A tryptophan on a helix marks this site, with an arginine one turn further along and more tryptophans on the neighbouring strands. The target is a Type I restriction enzyme R protein N-terminal domain-containing protein from a Bacteroidota bacterium, possibly just one domain of it, and the binder is a nanobody. All structures here are modelled, and every effect on binding is a prediction drawn from them.

Target: MKETLYDPVRRRVVVATPEEKVRQGFIHTLLKQGYPLSAIQVEYKVGRGRFDVAVLKQDGSLWLLAECKASSTAAAESQWLRTWAQLRRYAQALPPVHHWVVVWGSHVWCWKADTGQLLEALPPYPA

Starting nanobody: DVQLVESGGGLVQPGGSLRLSCAASESTLSKYFMAWYRQGPGEQRELVAVITTKGKTAYADSVKGRFTISRDNAKNMVYLLMSNLRPEDTAVYYCNRLFAPPWGQGTQVTVSS

Predicted structure:
């Protein structure tokens, strides 16, 4: 029997794969912090890339782009590097974005895109 | 802005070692994931090593076990110790913050007999 989750962004029940659980946990975190549901996109296509989660500002510009990975054991560090390298490569070809996010199991890293500074917490959604 | 200067490159025989250094002009280097990238002739720039703000490291498969990234936040320095060098390691090496756009001049590493 497959475990399922409700995805409020896509408005449907989805299979609760390990990666989907991470994505939905991140969406819940955003909602709990006051991000409007209407600003959140999943499987967001931009340029030649596709991101697990995107958040748009009111004017349609990109507030954050996020990749979500299920936590894994001994191979995690090389997957982190490949994920980070992929994000860096995409950044060169995308419209400006304010924040890059990687969600890895229970860990969330958020960087300011313009400086590379690691933030201690997700930024608030801009009013 | 943070200015980063790479040094320590040079010509080395296969199997040899080099230590690259990256000096920063700002005392706030501790807030950044720091990285070494390389670009070989006719190739795209490749991420080879990352060190997190907490000192955890990650490496590309092509250099794992041969390269060691380290940082000294008090001195605003990042290092790349390269061992057992191969001709395919020949490249310009760049130090940067993991996601910052601008690139420095880099330091050339050439591995040949």
């Amino acid at each position: 029997m497959k475990e399922t989750l409700y995805d409020p962004v896509r408005r449907r029940v989805v299979v609760a794969t390990p990666e989907e659980k991470v994505r939905q946990g991140f969406i819940h975190t955003l909602l709990k912090q006051g991000y409007p549901l209407s600003a959140i996109q999943v499987e967001y296509k931009v340029g030649r890339g596709r991101f697990d989660v995107a958040v748009l500002k009111q004017d349609g510009s990109l507030w954050l782009l996020a990749e979500c990975k299920a936590s894994s054991t001994a191979a995690a560090e090389s997957q982190w590097l490949r994920t980070w390298a992929q994000l860096r490569r995409y950044a060169q070809a995308l419209p400006p974005v304010h924040h890059w996010v990687v969600v890895w199991g229970s860990h969330v890293w958020c960087w300011k895109a313009d400086t590379g500074q690691l933030l201690e917490a997700l930024p608030p959604y801009p009013a | 802005d943070v200015q980063l200067v790479e040094s320590g490159g040079g010509l080395v025989q296969p199997g040899g070692s080099l230590r690259l250094s990256c000096a920063a002009s700002e005392s706030t280097l501790s807030k950044y994931f720091m990285a070494w990238y390389r670009q070989g002739p006719g190739e795209q720039r490749e991420l080879v090593a990352v060190i997190t703000t907490k000192g955890k490291t990650a490496y590309a498969d092509s250099v794992k076990g041969r390269f060691t990234i380290s940082r000294d936040n008090a001195k605003n320095m990042v290092y790349l110790l390269m061992s057992n060098l191969r001709p395919e390691d020949t490249a310009v090496y760049y130090c940067n913050r993991l996601f910052a756009p601008p690139w420095g001049q880099g330091t050339q590493v050439t591995v040949s007999s």

Numbering runs sequentially along each chain and follows no antibody scheme. At the start, the binder's Phe33, Leu47, Val50, Leu98 and Phe99 surround the target's Trp84, while binder Ala100 and Trp103 meet target Arg88. CDR1 lies along the target's Gly116 to Leu118 loop. Each round changes the parent, the best design so far.

Round 1 makes T57A, L98V and P101I, and the variant is predicted to be a far worse binder than the parent. In CDR3, Leu98 rests against the target's Trp84 and Trp111, whereas binder Thr57 and Pro101 only graze the target. The shorter valine may fail to reach the tryptophans, but the variant has no reliable placement in which to check this.

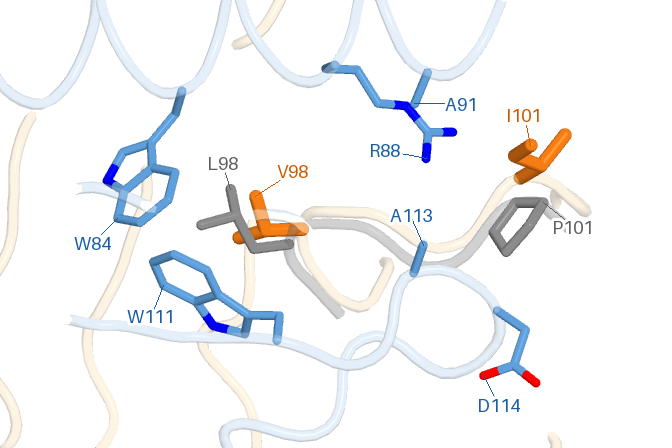
L98V and P101I near target Trp84, Arg88 and Trp111, with old side chains in gray, new ones in orange and target residues in blue. Here and below, any dashes link polar atoms that lie close in one sampled model; some don't hold up in repeat predictions, and the text doesn't count them.

With K31N, T53M and P101K in round 2, the binder is expected to bind far worse. Its Lys31 normally lies against target Gln117 and pairs backbones with Leu118, which binder Thr53 just brushes. A lysine at 101 could bring positive charge near target Arg88, although the complex is too uncertain to show it.

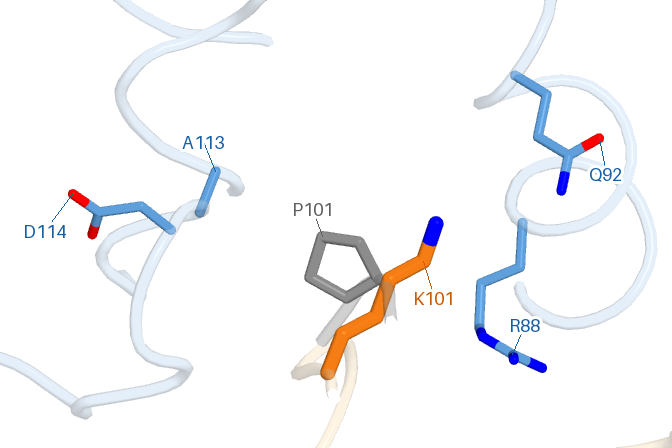
P101K near target Arg88, Gln92 and Asp114.

Round 3 tries L98R and F99L, and modelled binding moves sharply downward. The binder's Phe99 sits among target Trp84, Leu87, Arg88, Trp100 and Trp111. No dependable complex emerges, perhaps because the arginine introduced next door brings a charge onto a largely nonpolar surface.

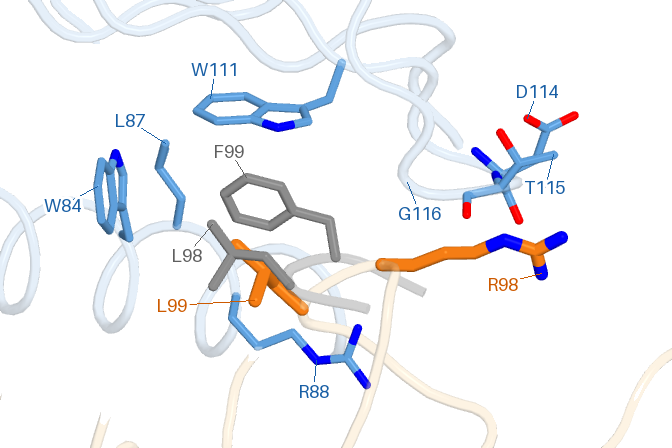
F99L and L98R, overlaid on the parent's pose, with target Trp84, Leu87, Arg88 and Trp111.

The effect of Y59H, L98S and F99Y in round 4 is predicted to be much weaker binding. Tyr59 in CDR2 is marginal, but the other changes put hydroxyls where CDR3 meets the target's tryptophans. Burying a hydroxyl without a partner is costly, a possible explanation that the unsettled model cannot confirm.

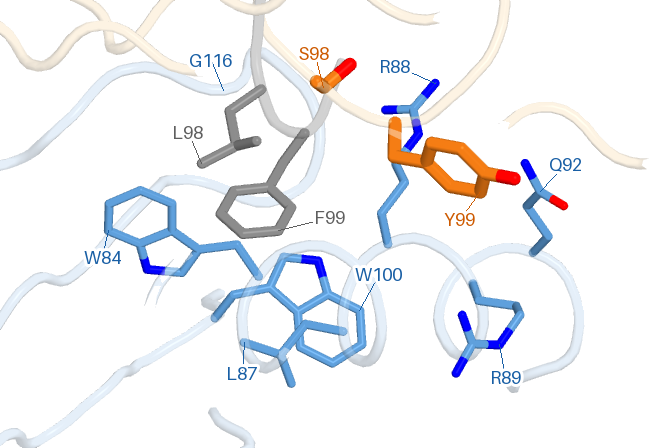
F99Y and L98S, overlaid on the parent's pose, with target Trp84, Leu87, Arg88 and Trp100.

Round 5 combines A58K, F99I and P101G, giving a far better predicted binder. Lys58 in CDR2 keeps alanine's contacts with target Glu77 and Leu81 and extends to Trp80 and Trp84. Binder Ile99 leaves Trp84 and Arg88, stays with Leu87, Trp100 and Trp111, and reaches Gly116. Binder Gly101 forms a backbone hydrogen bond to Arg88, while Ala100 loses its own and settles against target Thr115. The salt bridge from binder Asp61 to target Arg82 also goes. A more flexible CDR3 may seat better here. All three changes carry forward.

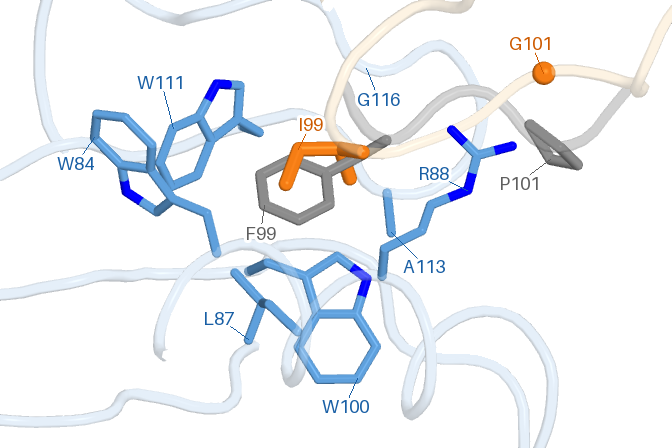
F99I and P101G with target Leu87, Arg88, Trp100 and Trp111.

With K58A and I99L in round 6, the binder is expected to bind about the same, and the parent stays. Ala58 retains only target Glu77. Binder Leu99 fills much the same pocket as isoleucine, exchanging Gly116 for Arg88, and Ala100 regains its bond to that arginine. Unless the changes cancel, the lysine is dispensable, which points to CDR3 as the source of the previous gain.

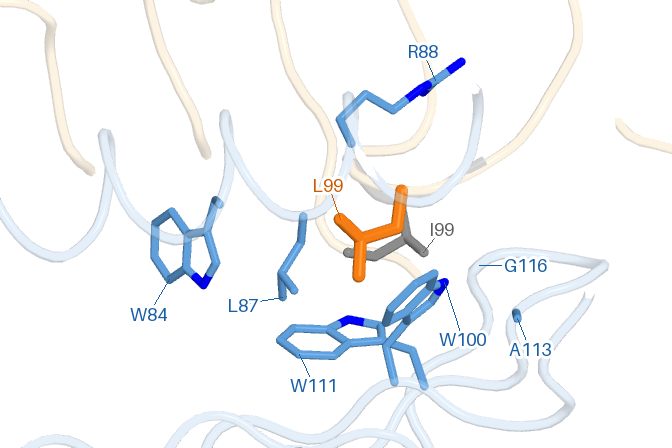
I99L with target Leu87, Arg88, Trp100 and Trp111.

Round 7 introduces I99E and G101Q, and computed binding falls steeply. The model cannot place this variant with confidence. Glutamate probably suits the hydrophobic pocket around binder Ile99 poorly, even with target Arg88 nearby, and glutamine removes the backbone freedom of Gly101.

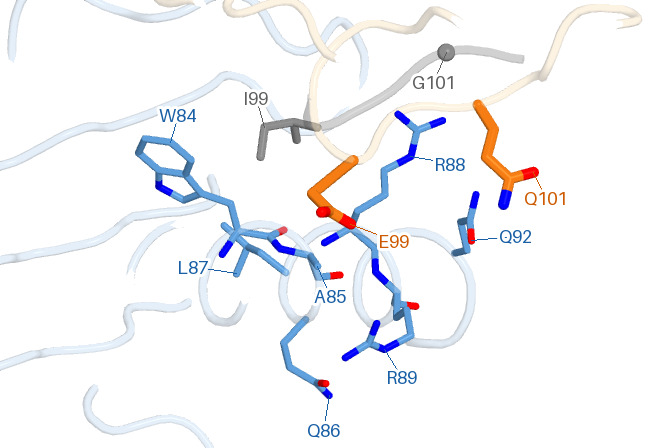
I99E and G101Q, overlaid on the parent's pose, with target Trp84, Leu87 and Arg88.

In round 8, Y32S, F33L and L98I are predicted to weaken binding greatly. In the parent's CDR1, Tyr32 covers target Gly116 and Gln117, and Phe33 spans Trp84, Trp109, Trp111 and Leu118. Losing both rings may strip away too much surface, while isoleucine reshapes another Trp84 contact. No trustworthy arrangement remains to separate these effects.

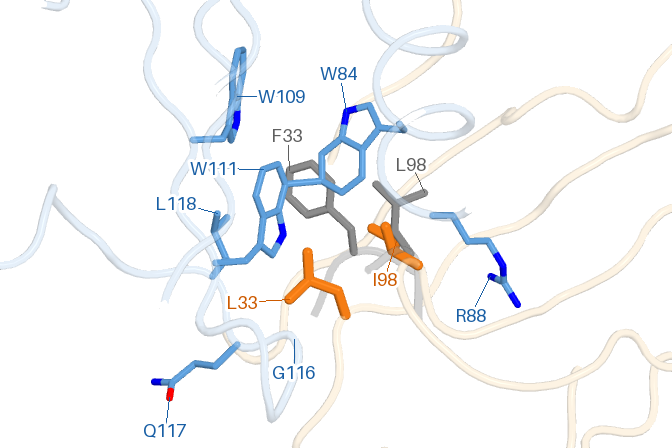
F33L and L98I with target Trp84, Trp109, Trp111 and Leu118.

Round 9 makes T53K and G101V, and the variant is a far worse binder in the prediction, with no well-defined complex. Thr53 in CDR2 now rests on target Leu118, a poor neighbour for a charge. Branched valine may also disfavor the backbone shape with which binder Gly101 bonds to target Arg88.

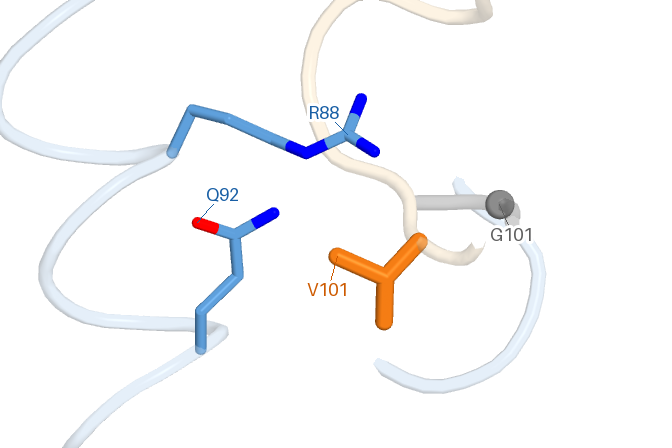
G101V, overlaid on the parent's pose, with target Arg88 and Gln92.

With L98A and I99V in round 10, predicted binding is far worse. Binder Ala98 only skims target Trp84 and Arg88, losing leucine's close fit and backbone bond. Val99 keeps target Trp111 and Gly116 but falls short of Leu87 and Trp100. Although binder Ala100 regains its bond to Arg88, the smaller side chains seem to leave the hydrophobic surface underfilled.

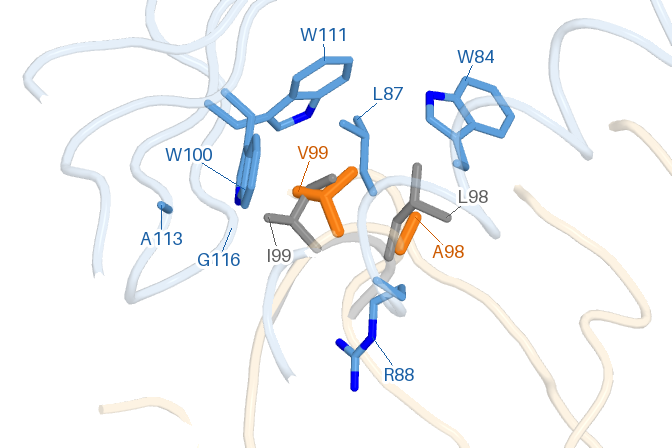
I99V and L98A with target Trp84, Leu87, Trp100 and Trp111.

Round 11 tries Y59K and R97N, and modelled binding moves upward. Both positions keep their hydrogen bonds: the binder's backbone at 59 to target Glu77, and residue 97 to Arg88 and the backbone of Thr115. The new bonds come from binder Asn96 and the Ala100 backbone, both to Arg88. Removing a positive charge near that arginine may let CDR3 close around it, though the lysine could also contribute. Both changes enter the parent.

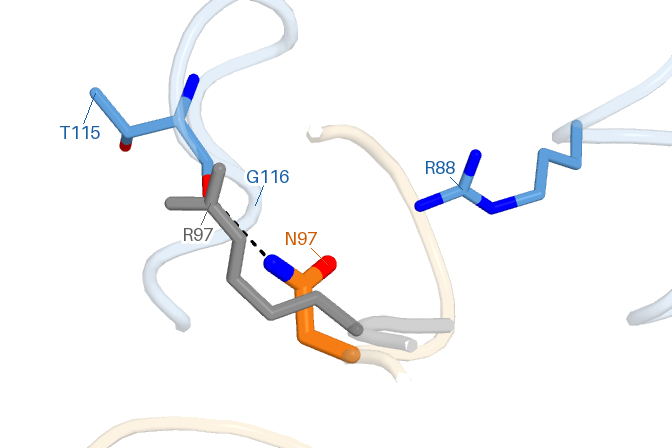
R97N with target Arg88, Thr115 and Gly116.

The effect of Y32T, F33V and G101D in round 12 is predicted to be much weaker binding. The CDR1 rings that cover target Gln117 and the strand tryptophans again give way to small side chains, and the binder's position is again uncertain. Any attraction between the new aspartate and target Arg88 appears insufficient to compensate.

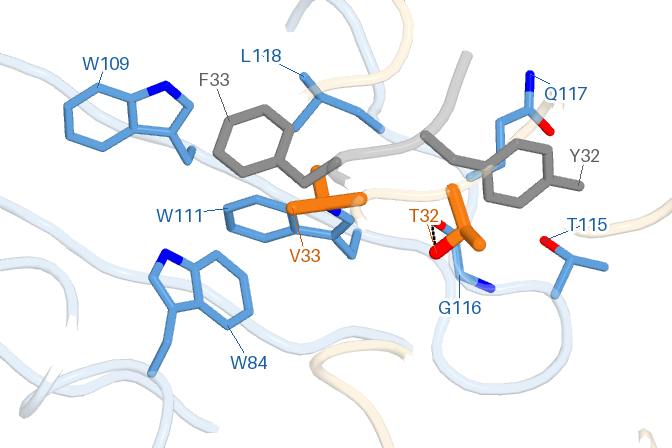
F33V and Y32T with target Trp109, Trp111, Gly116 and Gln117.

Round 13 pairs Y32F with I99M, producing a worse predicted binder. Binder Phe32 keeps tyrosine's contacts with target Gly116 and Gln117. Met99 stays with target Leu87 and Trp111 but trades Ala113 and Gly116 for Trp100, and binder Asn96 loses its bond to Arg88. This suggests a disturbed CDR3, without ruling out a role for the missing hydroxyl.

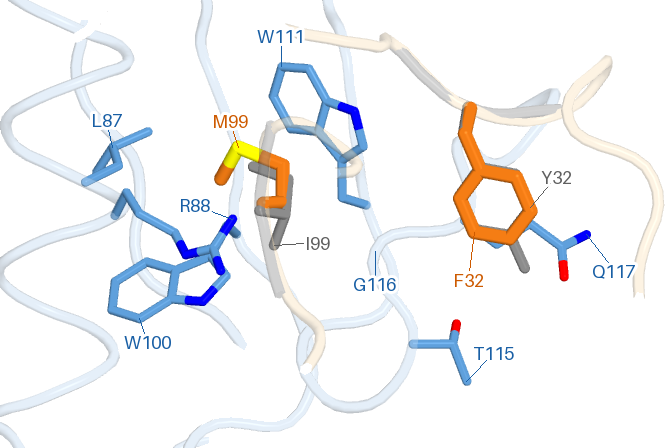
I99M and Y32F with target Leu87, Trp100, Trp111 and Gln117.

With K58H and A100P in round 14, the binder is expected to bind far worse. His58 keeps target Trp80 and Trp84 but lets go of Glu77 and Leu81. Binder Pro100 leans on Arg88 without alanine's backbone bond or its Thr115 contact, and Asn96 and Gly101 lose their bonds to the arginine too. Proline's rigid backbone may distort the loop, outweighing the hydrophobic contacts gained by binder Leu47 and Ile99.

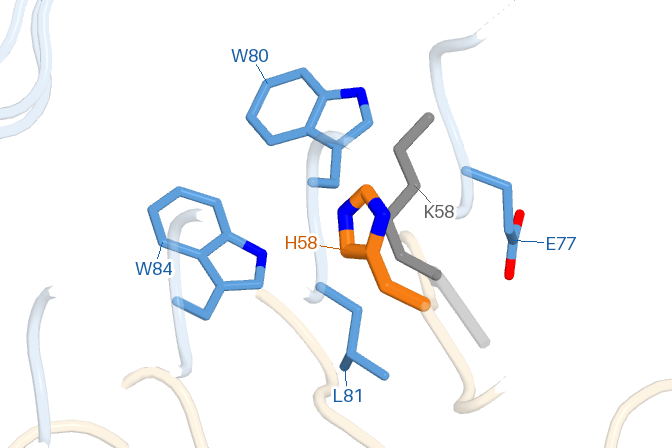
K58H with target Glu77, Trp80, Leu81 and Trp84.

Round 15 makes K31Y, K59V and N96D, and computed binding moves downward. Binder Tyr31 preserves the contacts with target Gln117 and Leu118, but Val59 loses the backbone bond to Glu77. Binder Asp96 forms a salt bridge with Arg88, while Asn97 and Ala100 lose their backbone bonds to it and Lys58 leaves target Trp84. The new ion pair apparently does not repay those losses.

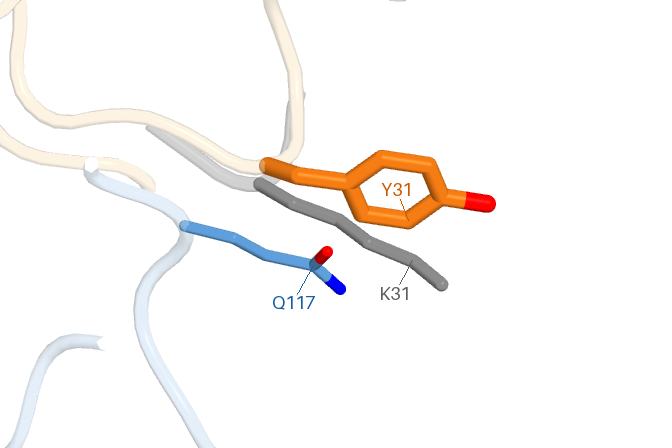
K31Y beside target Gln117.

In round 16, F33W and N96R are expected to make binding much weaker. The binder's larger Trp33 holds target Trp109 and Trp111 and finds Trp80, but gives up Trp84 and Leu118. Binder Val50 and Lys58 also leave Trp84, though Ile99 reaches it, and Thr53 leaves Leu118. Meanwhile, binder Arg96 replaces a hydrogen bond to target Arg88 with a nearby like charge. Crowding and repulsion may both be involved.

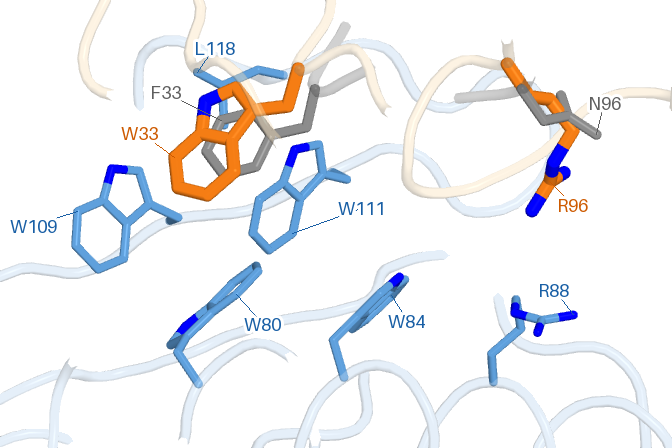
F33W and N96R with target Trp80, Trp84, Arg88 and Trp109.

Round 17 introduces T57D and G101F, and the variant is predicted to bind far worse. Asp57 in CDR2 loses threonine's faint contact with target Glu77, possibly through repulsion. Binder Phe101 keeps the backbone bond to Arg88, Ala100 loses its own, and Ile99 gains target Trp100. These modest shifts do not explain so large a drop.

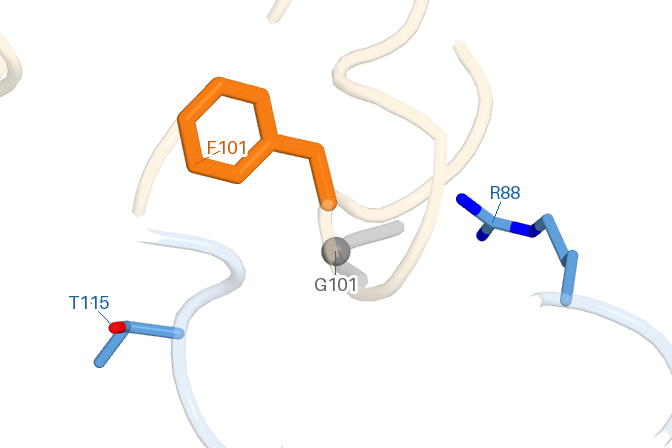
G101F with target Arg88 and Thr115.

With F33G and L98P in round 18, computed binding is far worse. Both original side chains touch target Trp84, and Phe33 also reaches the strands. Glycine removes that ring and proline constrains CDR3, which could explain why the model finds no convincing way to seat the binder.

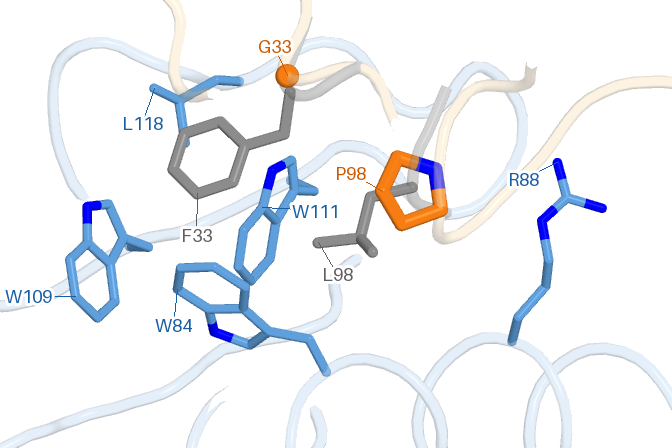
F33G and L98P, overlaid on the parent's pose, with target Trp84, Trp109 and Trp111.

Round 19 makes T52Y and K58Y, and modelled binding moves upward. Where binder Thr52 only brushed target Trp84, tyrosine lies against Glu77, Leu81 and Trp109 and hydrogen bonds to Glu77. Binder Tyr58 exchanges Glu77, Trp80 and Trp84 for Ser78 and Arg82, keeping Leu81. The binder also gains a Tyr37 hydrogen bond to target Arg88, a Gln44 contact with Arg89 and a Lys56 salt bridge with Glu77. Its Phe33 and Val50 leave Trp84, and Lys59 loses its bond to Glu77. The rings seem to spread the interface along the helix, and both are kept.

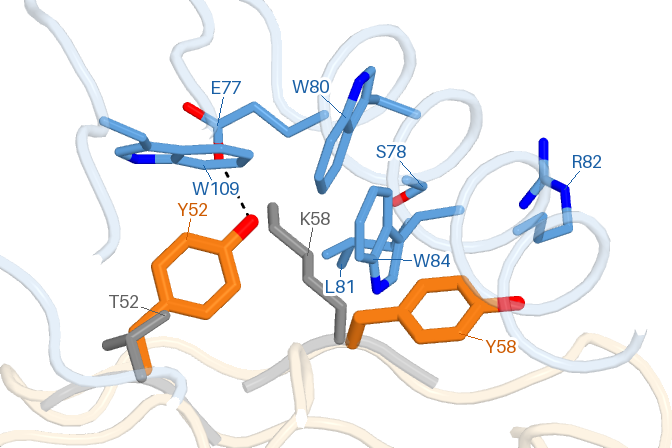
K58Y and T52Y with target Glu77, Leu81, Arg82 and Trp109.

This last variant is the best overall. It carries T52Y, A58Y, Y59K, R97N, F99I and P101G, has a confidently modelled interface, and is predicted to bind far better than the start.

Final nanobody: DVQLVESGGGLVQPGGSLRLSCAASESTLSKYFMAWYRQGPGEQRELVAVIYTKGKTYKADSVKGRFTISRDNAKNMVYLLMSNLRPEDTAVYYCNNLIAGPWGQGTQVTVSS

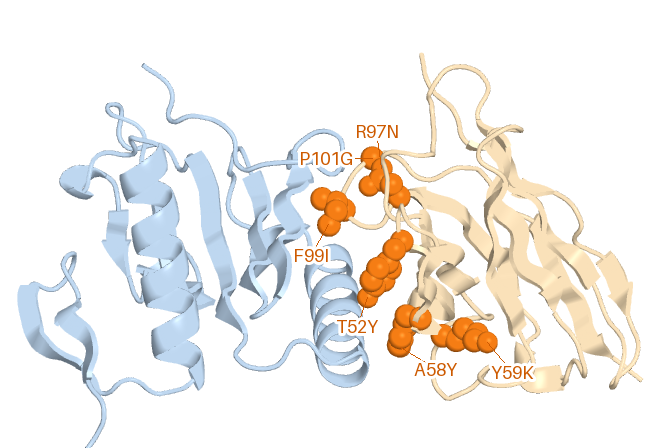
The whole final complex, with the target in pale blue, the binder in pale orange and side chains that differ from the start as orange spheres.

The predictions favor a binder that covers the target's tryptophans with well-fitted hydrophobic side chains: leucine at 98 against Trp84, isoleucine or leucine at 99 beside Trp111, and phenylalanine at 33 across Trp109, Trp111 and Leu118. Around target Arg88, they favor a CDR3 that offers backbone hydrogen bonds, with asparagine at 97, alanine at 100 and glycine at 101. Tyrosines at binder 52 and 58 together suit the stretch of helix from Glu77 to Arg82, and a ring at 32 covers target Gly116 and Gln117.

They disfavor small or charged side chains at 98 and 99, a smaller or larger one at 33, proline at 98 or 100, larger replacements for Gly101, and positive charge close to target Arg88. Because the changes always come in groups, these preferences are inferences from combinations, best supported where the same pattern recurs.